Biochemist: The target is a bacterial DUF218 domain-containing protein, possibly just one domain of it: MNRPFDCITDFIFIENQPAKADIILVPGGLRPQLMDKAIELYQQGFAPYILPSGGIGPKLAKEIEAGVSNWKSEWEFLQNIALAHGVPEKAILKEDKALHTFDNASLSWQVVQENNIVVKKAILVCKAHHARRALLTYQTAFSSEVEYIICPIIDDRDVQKDNWFLDDAKIEMVMSEVVKVGQYFAKHFSNLNKS

The starting binder is a nanobody, numbered sequentially rather than by an antibody scheme: QVQLVESGGGLVQAGGSLRLSCGASGTISNLNSMGWYRQASGKQRELVASIRKSGYKYYADSVKGRFTISRDNAKNTVYLQMNSLKPEDTAVYYCKALYVTSTLLAEYWGQGTQVTVSS

Folding the sequences together gives this model.
């Protein structure tokens, strides 16, 4: 079947089979499902480290202002989920300043270098509808030699490759990612030409 | 508020079996995971097995192939089938449940049940 939205589905919803890697990367957010997936991969032995990344993004900032959250960062929230599941503290690397996806990638690269971790393969845990943009962002921030294994999750908004085109809210979420890829990556590609 | 009630501990000879149960009671929406920890005398509490809401099961290396965790999601009850028990499995076994939202991480622990494996 050749439907007009299939090319968007293929572009956005990338996924790989889990495989051994040097690190598990988790772009930040307040979605427990992201860390749940990272913990499962860690406990299956796919990588020795998890690097959750996230500072005080807009949602957390609003929750702190409203008095309903006392997390100091998205990283702290994600770290505590991993600790509560028995992941050793030494396996969890720290990036707690990132405010957006590009920060997640660029600051995570700094953490990897500061810890003298050689990364040839990285598992990237992300929301399924965010997968293409997450991959592109990490590819522009990390060494060009890094190979990525995309392990997406479905969060409670239930945006999936087989259903996103059936619901207006899901359509908006997926098409918003297409817009952001177009909007954000021209500058990044220009910067690559300068190095 | 979640309350955890363990049962099934006791004394057993090496090579024997026991089945632990842990039921969650109280007002809950959905637990993210349930599992078992154990603490031998003079040692730190260690994770033995857990089961997540997704059904993913984790086992410590020391119990793989001998212990089986299962969960009845409708009853929020977790079971630990312990086979081929060794004296090294002697410990107090604690049930743990985890509830997570964007604003709250809540850990719930049972009172523990003694498992003693004689040689």
């Amino acid at each position: 079947m050749n439907r007009p939205f299939d090319c968007i589905t293929d572009f956005i919803f990338i996924e790989n089979q889990p495989a051994k890697a040097d690190i598990i990367l988790v772009p930040g957010g307040l979605r427990p499902q992201l860390m749940d997936k990272a913990i499962e991969l860690y406990q299956q032995g796919f990588a020795p480290y998890i690097l959750p990344s996230g500072g005080i993004g807009p949602k957390l900032a609003k929750e702190i202002e409203a008095g309903v959250s006392n997390w100091k960062s998205e990283w702290e929230f994600l770290q505590n989920i991993a600790l509560a599941h028995g992941v050793p503290e030494k396996a969890i690397l720290k990036e707690d300043k990132a405010l957006h996806t590009f920060d997640n990638a660029s600051l995570s690269w700094q953490v990897v270098q500061e810890n003298n971790i050689v990364v040839k393969k990285a598992i990237l845990v992300c929301k399924a509808h965010h997968a293409r943009r997450a991959l592109l962002t990490y590819q522009t921030a990390f060494s060009s030699e890094v190979e990525y294994i995309i392990c997406p999750i479905i969060d409670d908004r239930d945006v999936q490759k087989d259903n996103w085109f059936l619901d207006d809210a899901k359509i908006e979420m997926v098409m918003s990612e297409v817009v952001k890829v177009g909007q954000y990556f021209a500058k990044h590609f220009s910067n690559l030409n300068k190095s | 508020q979640v309350q955890l009630v363990e049962s099934g501990g006791g004394l057993v000879q090496a090579g024997g079996s026991l089945r632990l149960s842990c039921g969650a009671s109280g007002t809950i929406s959905n637990l993210n995971s349930m599992g078992w920890y154990r603490q031998a005398s003079g040692k730190q509490r260690e994770l033995v097995a857990s089961i997540r809401k997704s059904g993913y099961k984790y086992y410590a290396d020391s119990v793989k192939g001998r212990f089986t965790i299962s969960r009845d999601n409708a009853k929020n009850t977790v079971y630990l089938q312990m086979n081929s028990l060794k004296p090294e499995d002697t410990a107090v076994y604690y049930c743990k449940a985890l509830y997570v939202t964007s604003t709250l991480l809540a850990e719930y622990w049972g009172q523990g049940t003694q498992v003693t494996v004689s040689s």

Where does it sit?

Structural biologist: On a mostly helical surface. Its CDR2 faces the target's Glu40, Gln43 and Gln44, its CDR1 lies by Asp36 and His85, and its CDR3 covers a more hydrophobic patch including Trp71, Phe77, Ile81 and Ala84. Every structure and outcome here is a computed prediction, not a laboratory measurement. Each design is compared with the baseline, the best one so far.

Biochemist: Is Y56W, in CDR2, likely to strengthen binding?

Structural biologist: No, it is predicted to be neutral. The binder's Tyr56 lies against the target's Glu40 and Gln44. Tryptophan also reaches Gln43, but the binder's Leu105 loses touch with Ala84, so gain and loss may cancel. The baseline stays.

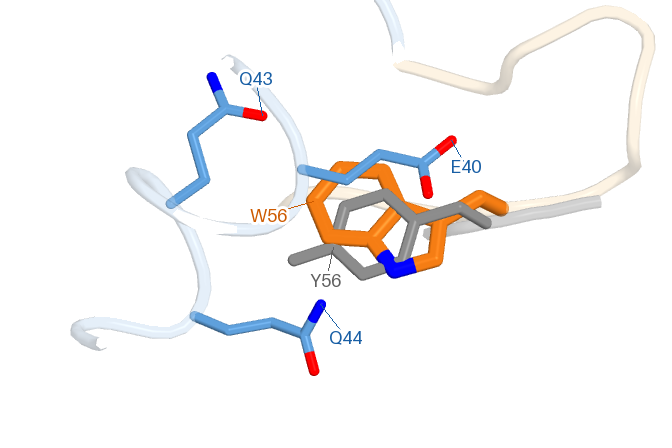
Y56W beside Glu40, Gln43 and Gln44, with the old side chain gray, the new one orange and target residues blue. The close-ups each come from a single predicted structure, whose polar contacts are dashed; a bond that most other predictions lack is treated as absent in the text.

Biochemist: Up, down or flat: how does L98M, in CDR3, affect binding?

Structural biologist: Down, in the prediction. Leucine rests on the target's Ala84, and methionine touches His85 as well. The contacts don't explain the drop, though ordering a more flexible chain may carry a cost.

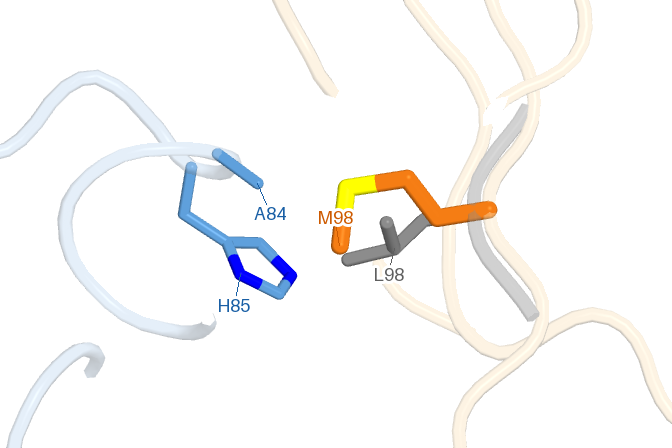
L98M with the target's Ala84 and His85.

Biochemist: Is binding preserved with N32D, in CDR1?

Structural biologist: No, predicted binding is reduced. Asparagine only grazes the target's Asp36, and aspartate puts a like charge beside it. Repulsion probably unsettles the interface: the binder's Ser33 and Tyr37 lose their hydrogen bonds to His85 and the Ala84 backbone, respectively, and its Val100 leaves Phe77.

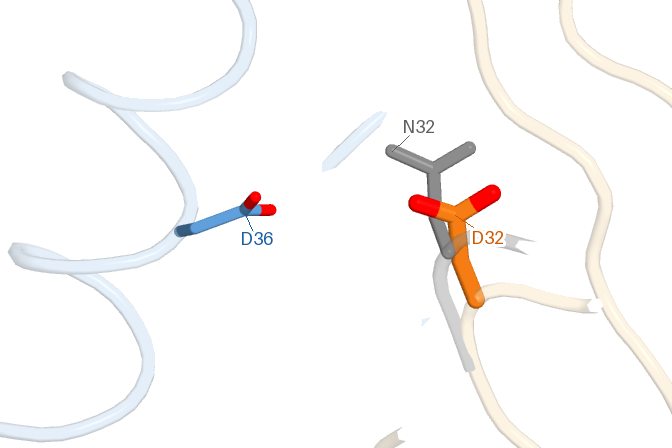
N32D with the target's Asp36.

Biochemist: Is L98I likely to strengthen binding?

Structural biologist: Yes, it is predicted to, and this becomes the baseline. Isoleucine keeps leucine's contact with the target's Ala84 and adds His85. Methionine reaches the same residues, so the advantage probably lies in isoleucine's stiffer, beta-branched shape.

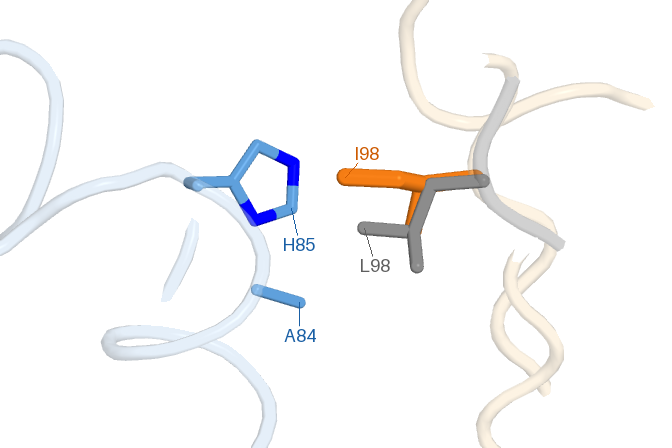
L98I with the target's Ala84 and His85.

Biochemist: Up, down or flat for Y58I, in CDR2?

Structural biologist: Predicted binding goes down. Isoleucine still meets the target's Gln43, as tyrosine does, but the binder's Arg52 loses its hydrogen bond to that residue. A flat ring may fit against the glutamine better than a branched chain.

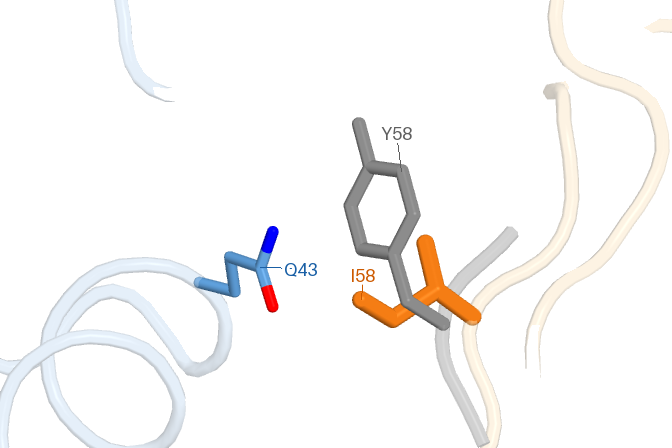
Y58I with the target's Gln43.

Biochemist: Does binding survive S54M, also in CDR2?

Structural biologist: Yes, it is essentially preserved in the model. Serine just brushes the target's Glu40, and methionine finds no consistent partner, so little seems lost or gained. The baseline keeps serine.

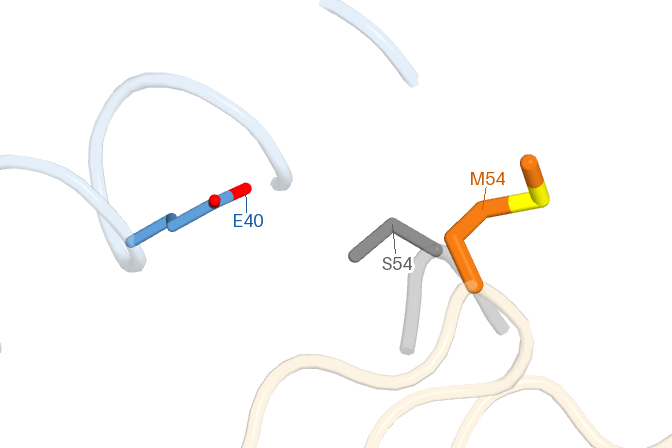
S54M with the target's Glu40.

Biochemist: Would Y58R be likely to strengthen binding?

Structural biologist: No, the prediction is weaker binding. Arginine takes over tyrosine's contact with the target's Gln43 but forms no salt bridge. The binder's Arg52 shifts its hydrogen bond from Gln43 to the Asp36 backbone, its Ser102 gains one to Glu63, and its Glu107 comes off Ala84. The new bonds apparently don't make up for the losses, the ring included.

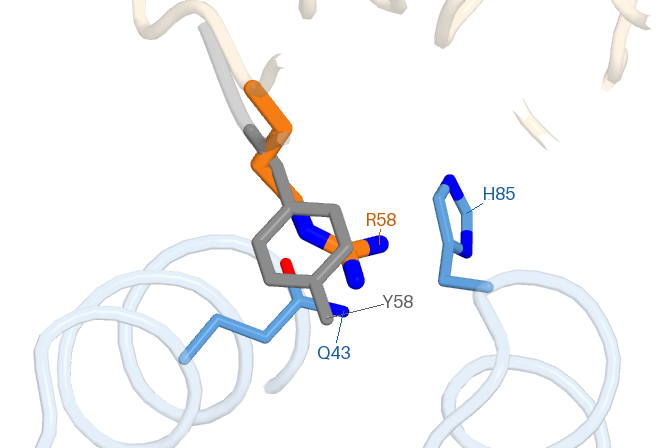
Y58R with the target's Gln43 and His85.

Biochemist: Which way does Y56K move binding: up, down or flat?

Structural biologist: Down, as modelled. Lysine might seem a natural partner for the target's Glu40, but it only lies alongside it, without a salt bridge, and gives up tyrosine's contact with Gln44. A slender chain probably covers too little of this helix.

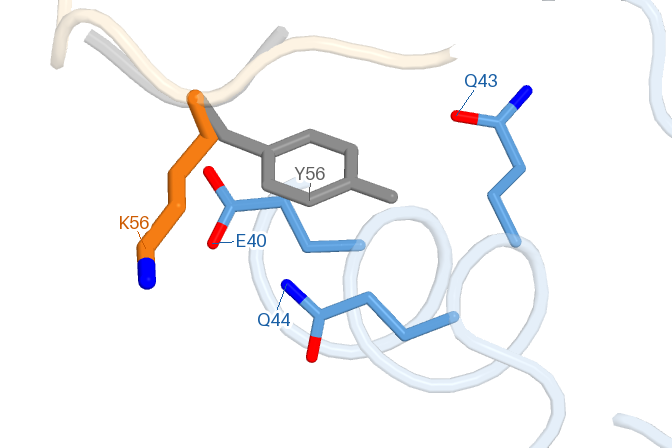
Y56K with the target's Glu40, Gln43 and Gln44.

Biochemist: Is binding preserved with Y56T?

Structural biologist: No, it is expected to fall. Threonine touches the target's Glu40 and adds a hydrogen bond to it, but it too loses Gln44. That suggests breadth of coverage matters more here than a polar bond.

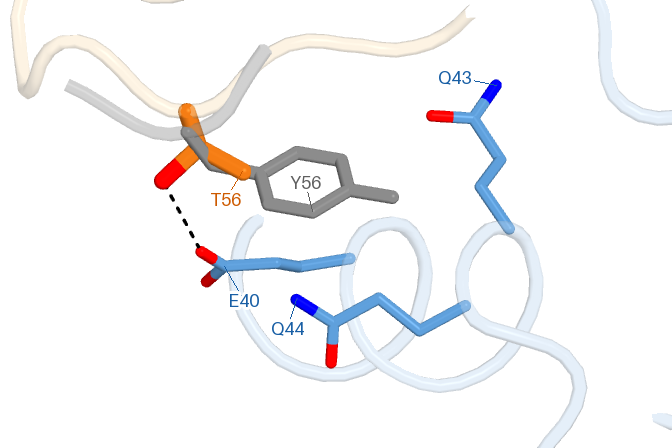
Y56T with the target's Glu40, Gln43 and Gln44.

Biochemist: Is L105P, in CDR3, likely to tighten binding?

Structural biologist: No, it is predicted to weaken it greatly. Leucine nestles among the target's Trp71, Asn80 and Ala84. With proline the binder can't be placed reliably, so there are no new contacts to read. Proline shortens the hydrophobic side chain and restricts the backbone, and either could disrupt the loop's fit.

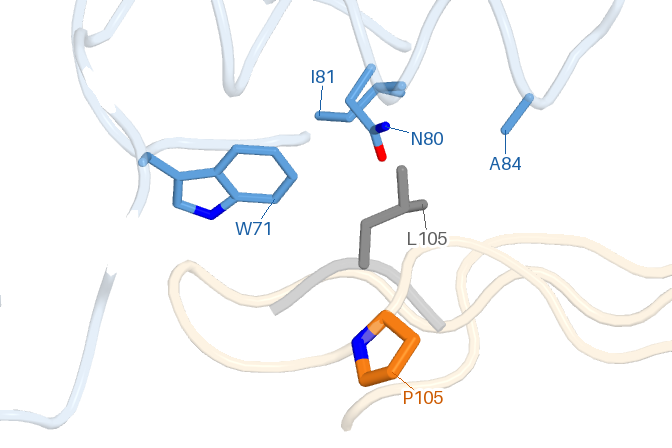
L105P with the target's Trp71, Asn80, Ile81 and Ala84.

Biochemist: Up, down or flat for Y56F?

Structural biologist: Up, by the prediction, making this the baseline. Phenylalanine keeps the target's Glu40 and Gln44 and adds Gln43. The binder's Arg52 loses its hydrogen bond to Gln43 but gains contact with Asp36 and a salt bridge to Glu40, while its Thr103 leaves Glu63. Tryptophan also reaches Gln43 without benefit, so a smaller ring with no hydroxyl may simply seat better.

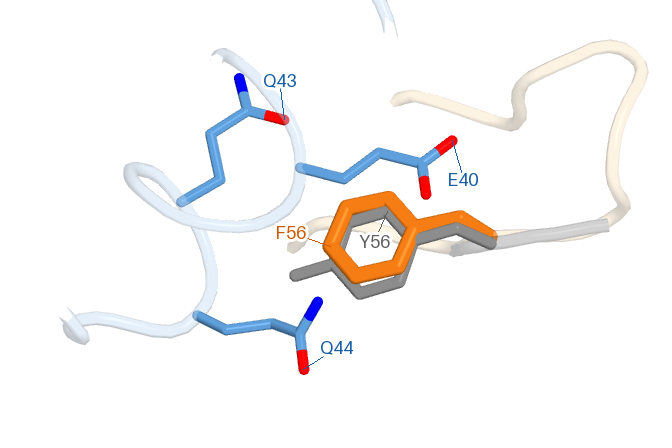
Y56F with the target's Glu40, Gln43 and Gln44.

Biochemist: Does binding hold up with I98S?

Structural biologist: No, predicted binding is greatly reduced. Serine hydrogen-bonds to the target's His85 but gives up isoleucine's packing against Ala84 and His85, and the binder's Asn32 loses a hydrogen bond to Asp36. A small polar group probably leaves a gap where nonpolar bulk is needed.

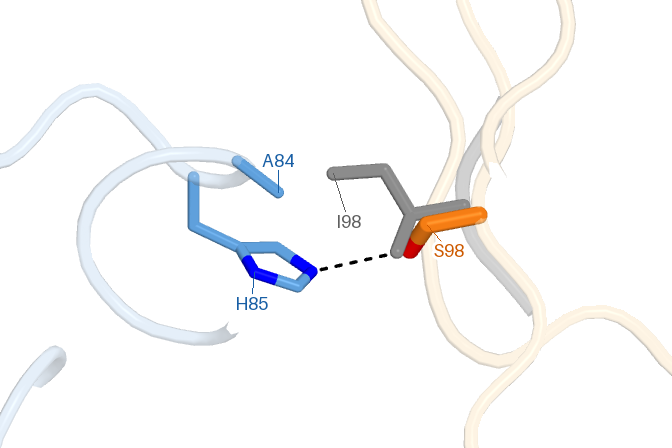
I98S with the target's Ala84 and His85.

Biochemist: Is R52M, in CDR2, likely to strengthen binding?

Structural biologist: Yes, the model favors it, and it becomes the baseline. Arginine forms salt bridges with the target's Asp36 and Glu40 and a hydrogen bond to His85. Methionine makes none of these and simply rests against Asp36 and His85. The binder's Ser102 gains hydrogen bonds to Glu63 and, through its backbone, to Trp71, and its Leu105 reaches Ile81, although its Tyr37 loses the bond to the Ala84 backbone. Perhaps the salt bridges barely repay the cost of stripping water from the charges, and methionine lets CDR3 settle closer.

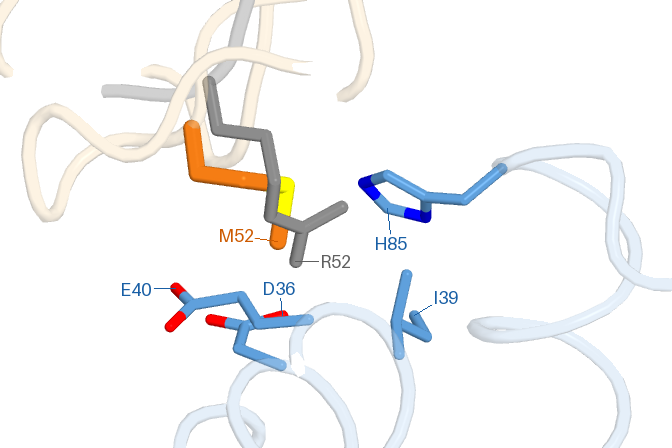
R52M with the target's Asp36, Ile39, Glu40 and His85.

Biochemist: Does Y58T send binding up, down or leave it flat?

Structural biologist: Down, in the model. Threonine replaces the ring's packing against the target's Gln43 with a hydrogen bond, and the binder's Met52 slides from His85 to Glu40. As with isoleucine and arginine, the missing ring is the likely cause.

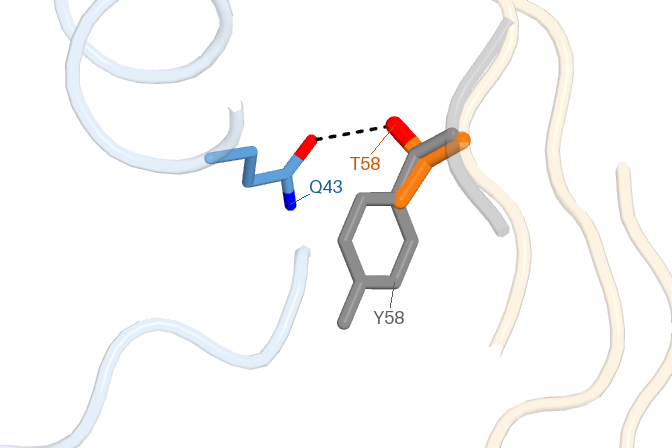
Y58T with the target's Gln43.

Biochemist: Is binding preserved with S33Q, in CDR1?

Structural biologist: No, it is predicted to drop. Serine hydrogen-bonds to the target's His85, whereas glutamine merely leans on it. The binder's Asn32 loses its bonds to Asp36 and His85, and its Ser102 the bond to Glu63, though its Met52 picks up Glu40. The longer side chain probably crowds this polar network.

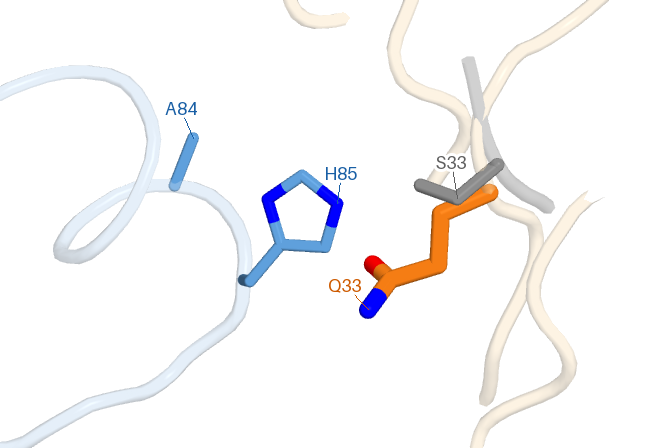
S33Q with the target's Ala84 and His85.

Biochemist: Is L105F likely to improve binding?

Structural biologist: No, it is expected to weaken it. Phenylalanine touches the same target residues as leucine: Trp71, Asn80, Ile81 and Ala84. The binder's Met52 again gains Glu40, but its Ser102 loses the backbone hydrogen bond to Trp71, and its Asn32 the bond to His85. The ring may be too bulky to let the loop sit properly.

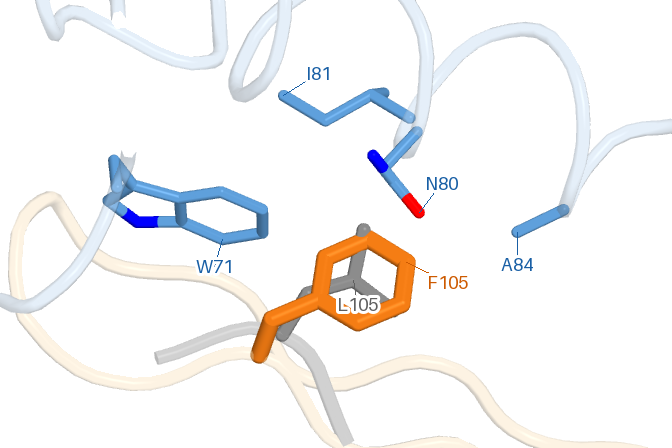
L105F with the target's Trp71, Asn80, Ile81 and Ala84.

Biochemist: Up, down or flat for T103R, in CDR3?

Structural biologist: Flat, as predicted by the model. Arginine keeps threonine's contact with the target's Val68 and adds a salt bridge to Glu63. That pair may be too exposed to water to contribute much. The baseline keeps threonine.

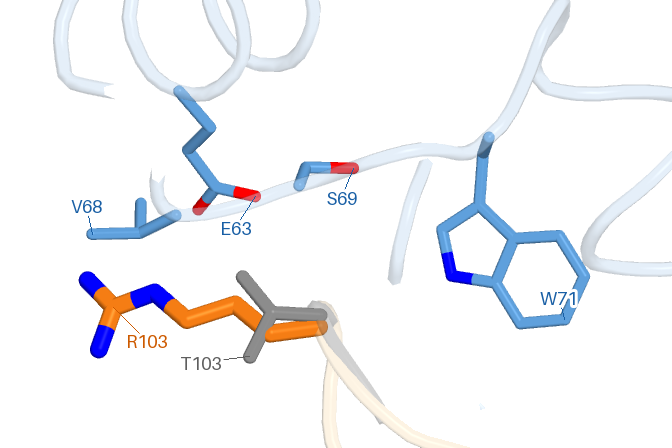
T103R with the target's Glu63, Val68, Ser69 and Trp71.

Biochemist: So which design is best overall?

Structural biologist: The one carrying L98I, Y56F and R52M. Its interface is modelled with confidence, and its predicted binding is far better than the start's. Its sequence is: QVQLVESGGGLVQAGGSLRLSCGASGTISNLNSMGWYRQASGKQRELVASIMKSGFKYYADSVKGRFTISRDNAKNTVYLQMNSLKPEDTAVYYCKAIYVTSTLLAEYWGQGTQVTVSS

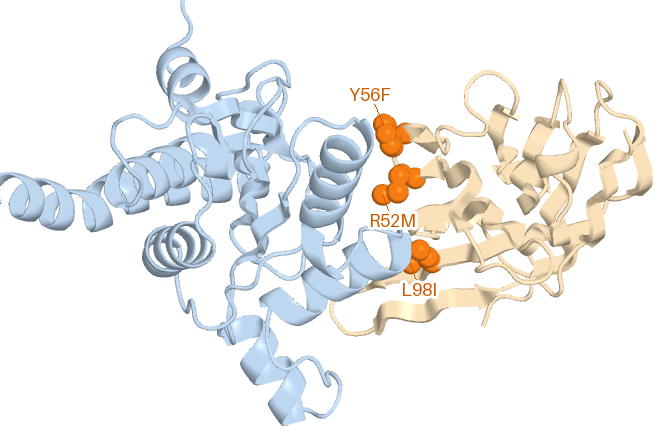
The final complex, with the target pale blue, the binder pale orange and side chains that differ from the start as orange spheres.

Biochemist: What does this target want from a binder?

Structural biologist: The predictions favor well-fitted nonpolar side chains, even against polar target residues. In the binder's CDR3, that means Ile98 against the target's Ala84 and His85, and Leu105 among Trp71, Asn80, Ile81 and Ala84. In CDR2, it means Met52 against Asp36 and His85, Phe56 across Glu40, Gln43 and Gln44, and the Tyr58 ring on Gln43. In CDR1, they favor small, neutral hydrogen bonders: Asn32 to Asp36 and His85, and Ser33 to His85. The binder's Lys96, Val100 and Ser102 also make contacts, but no design tests them, while positions 54 and 103 tolerate the changes tried.

The predictions argue against a negative charge beside the target's Asp36, glutamine at binder position 33, removing the rings at 56 or 58, serine or methionine at 98, and proline or phenylalanine at 105. An extra hydrogen bond or salt bridge is no guarantee of better predicted binding here, and shape appears to matter more.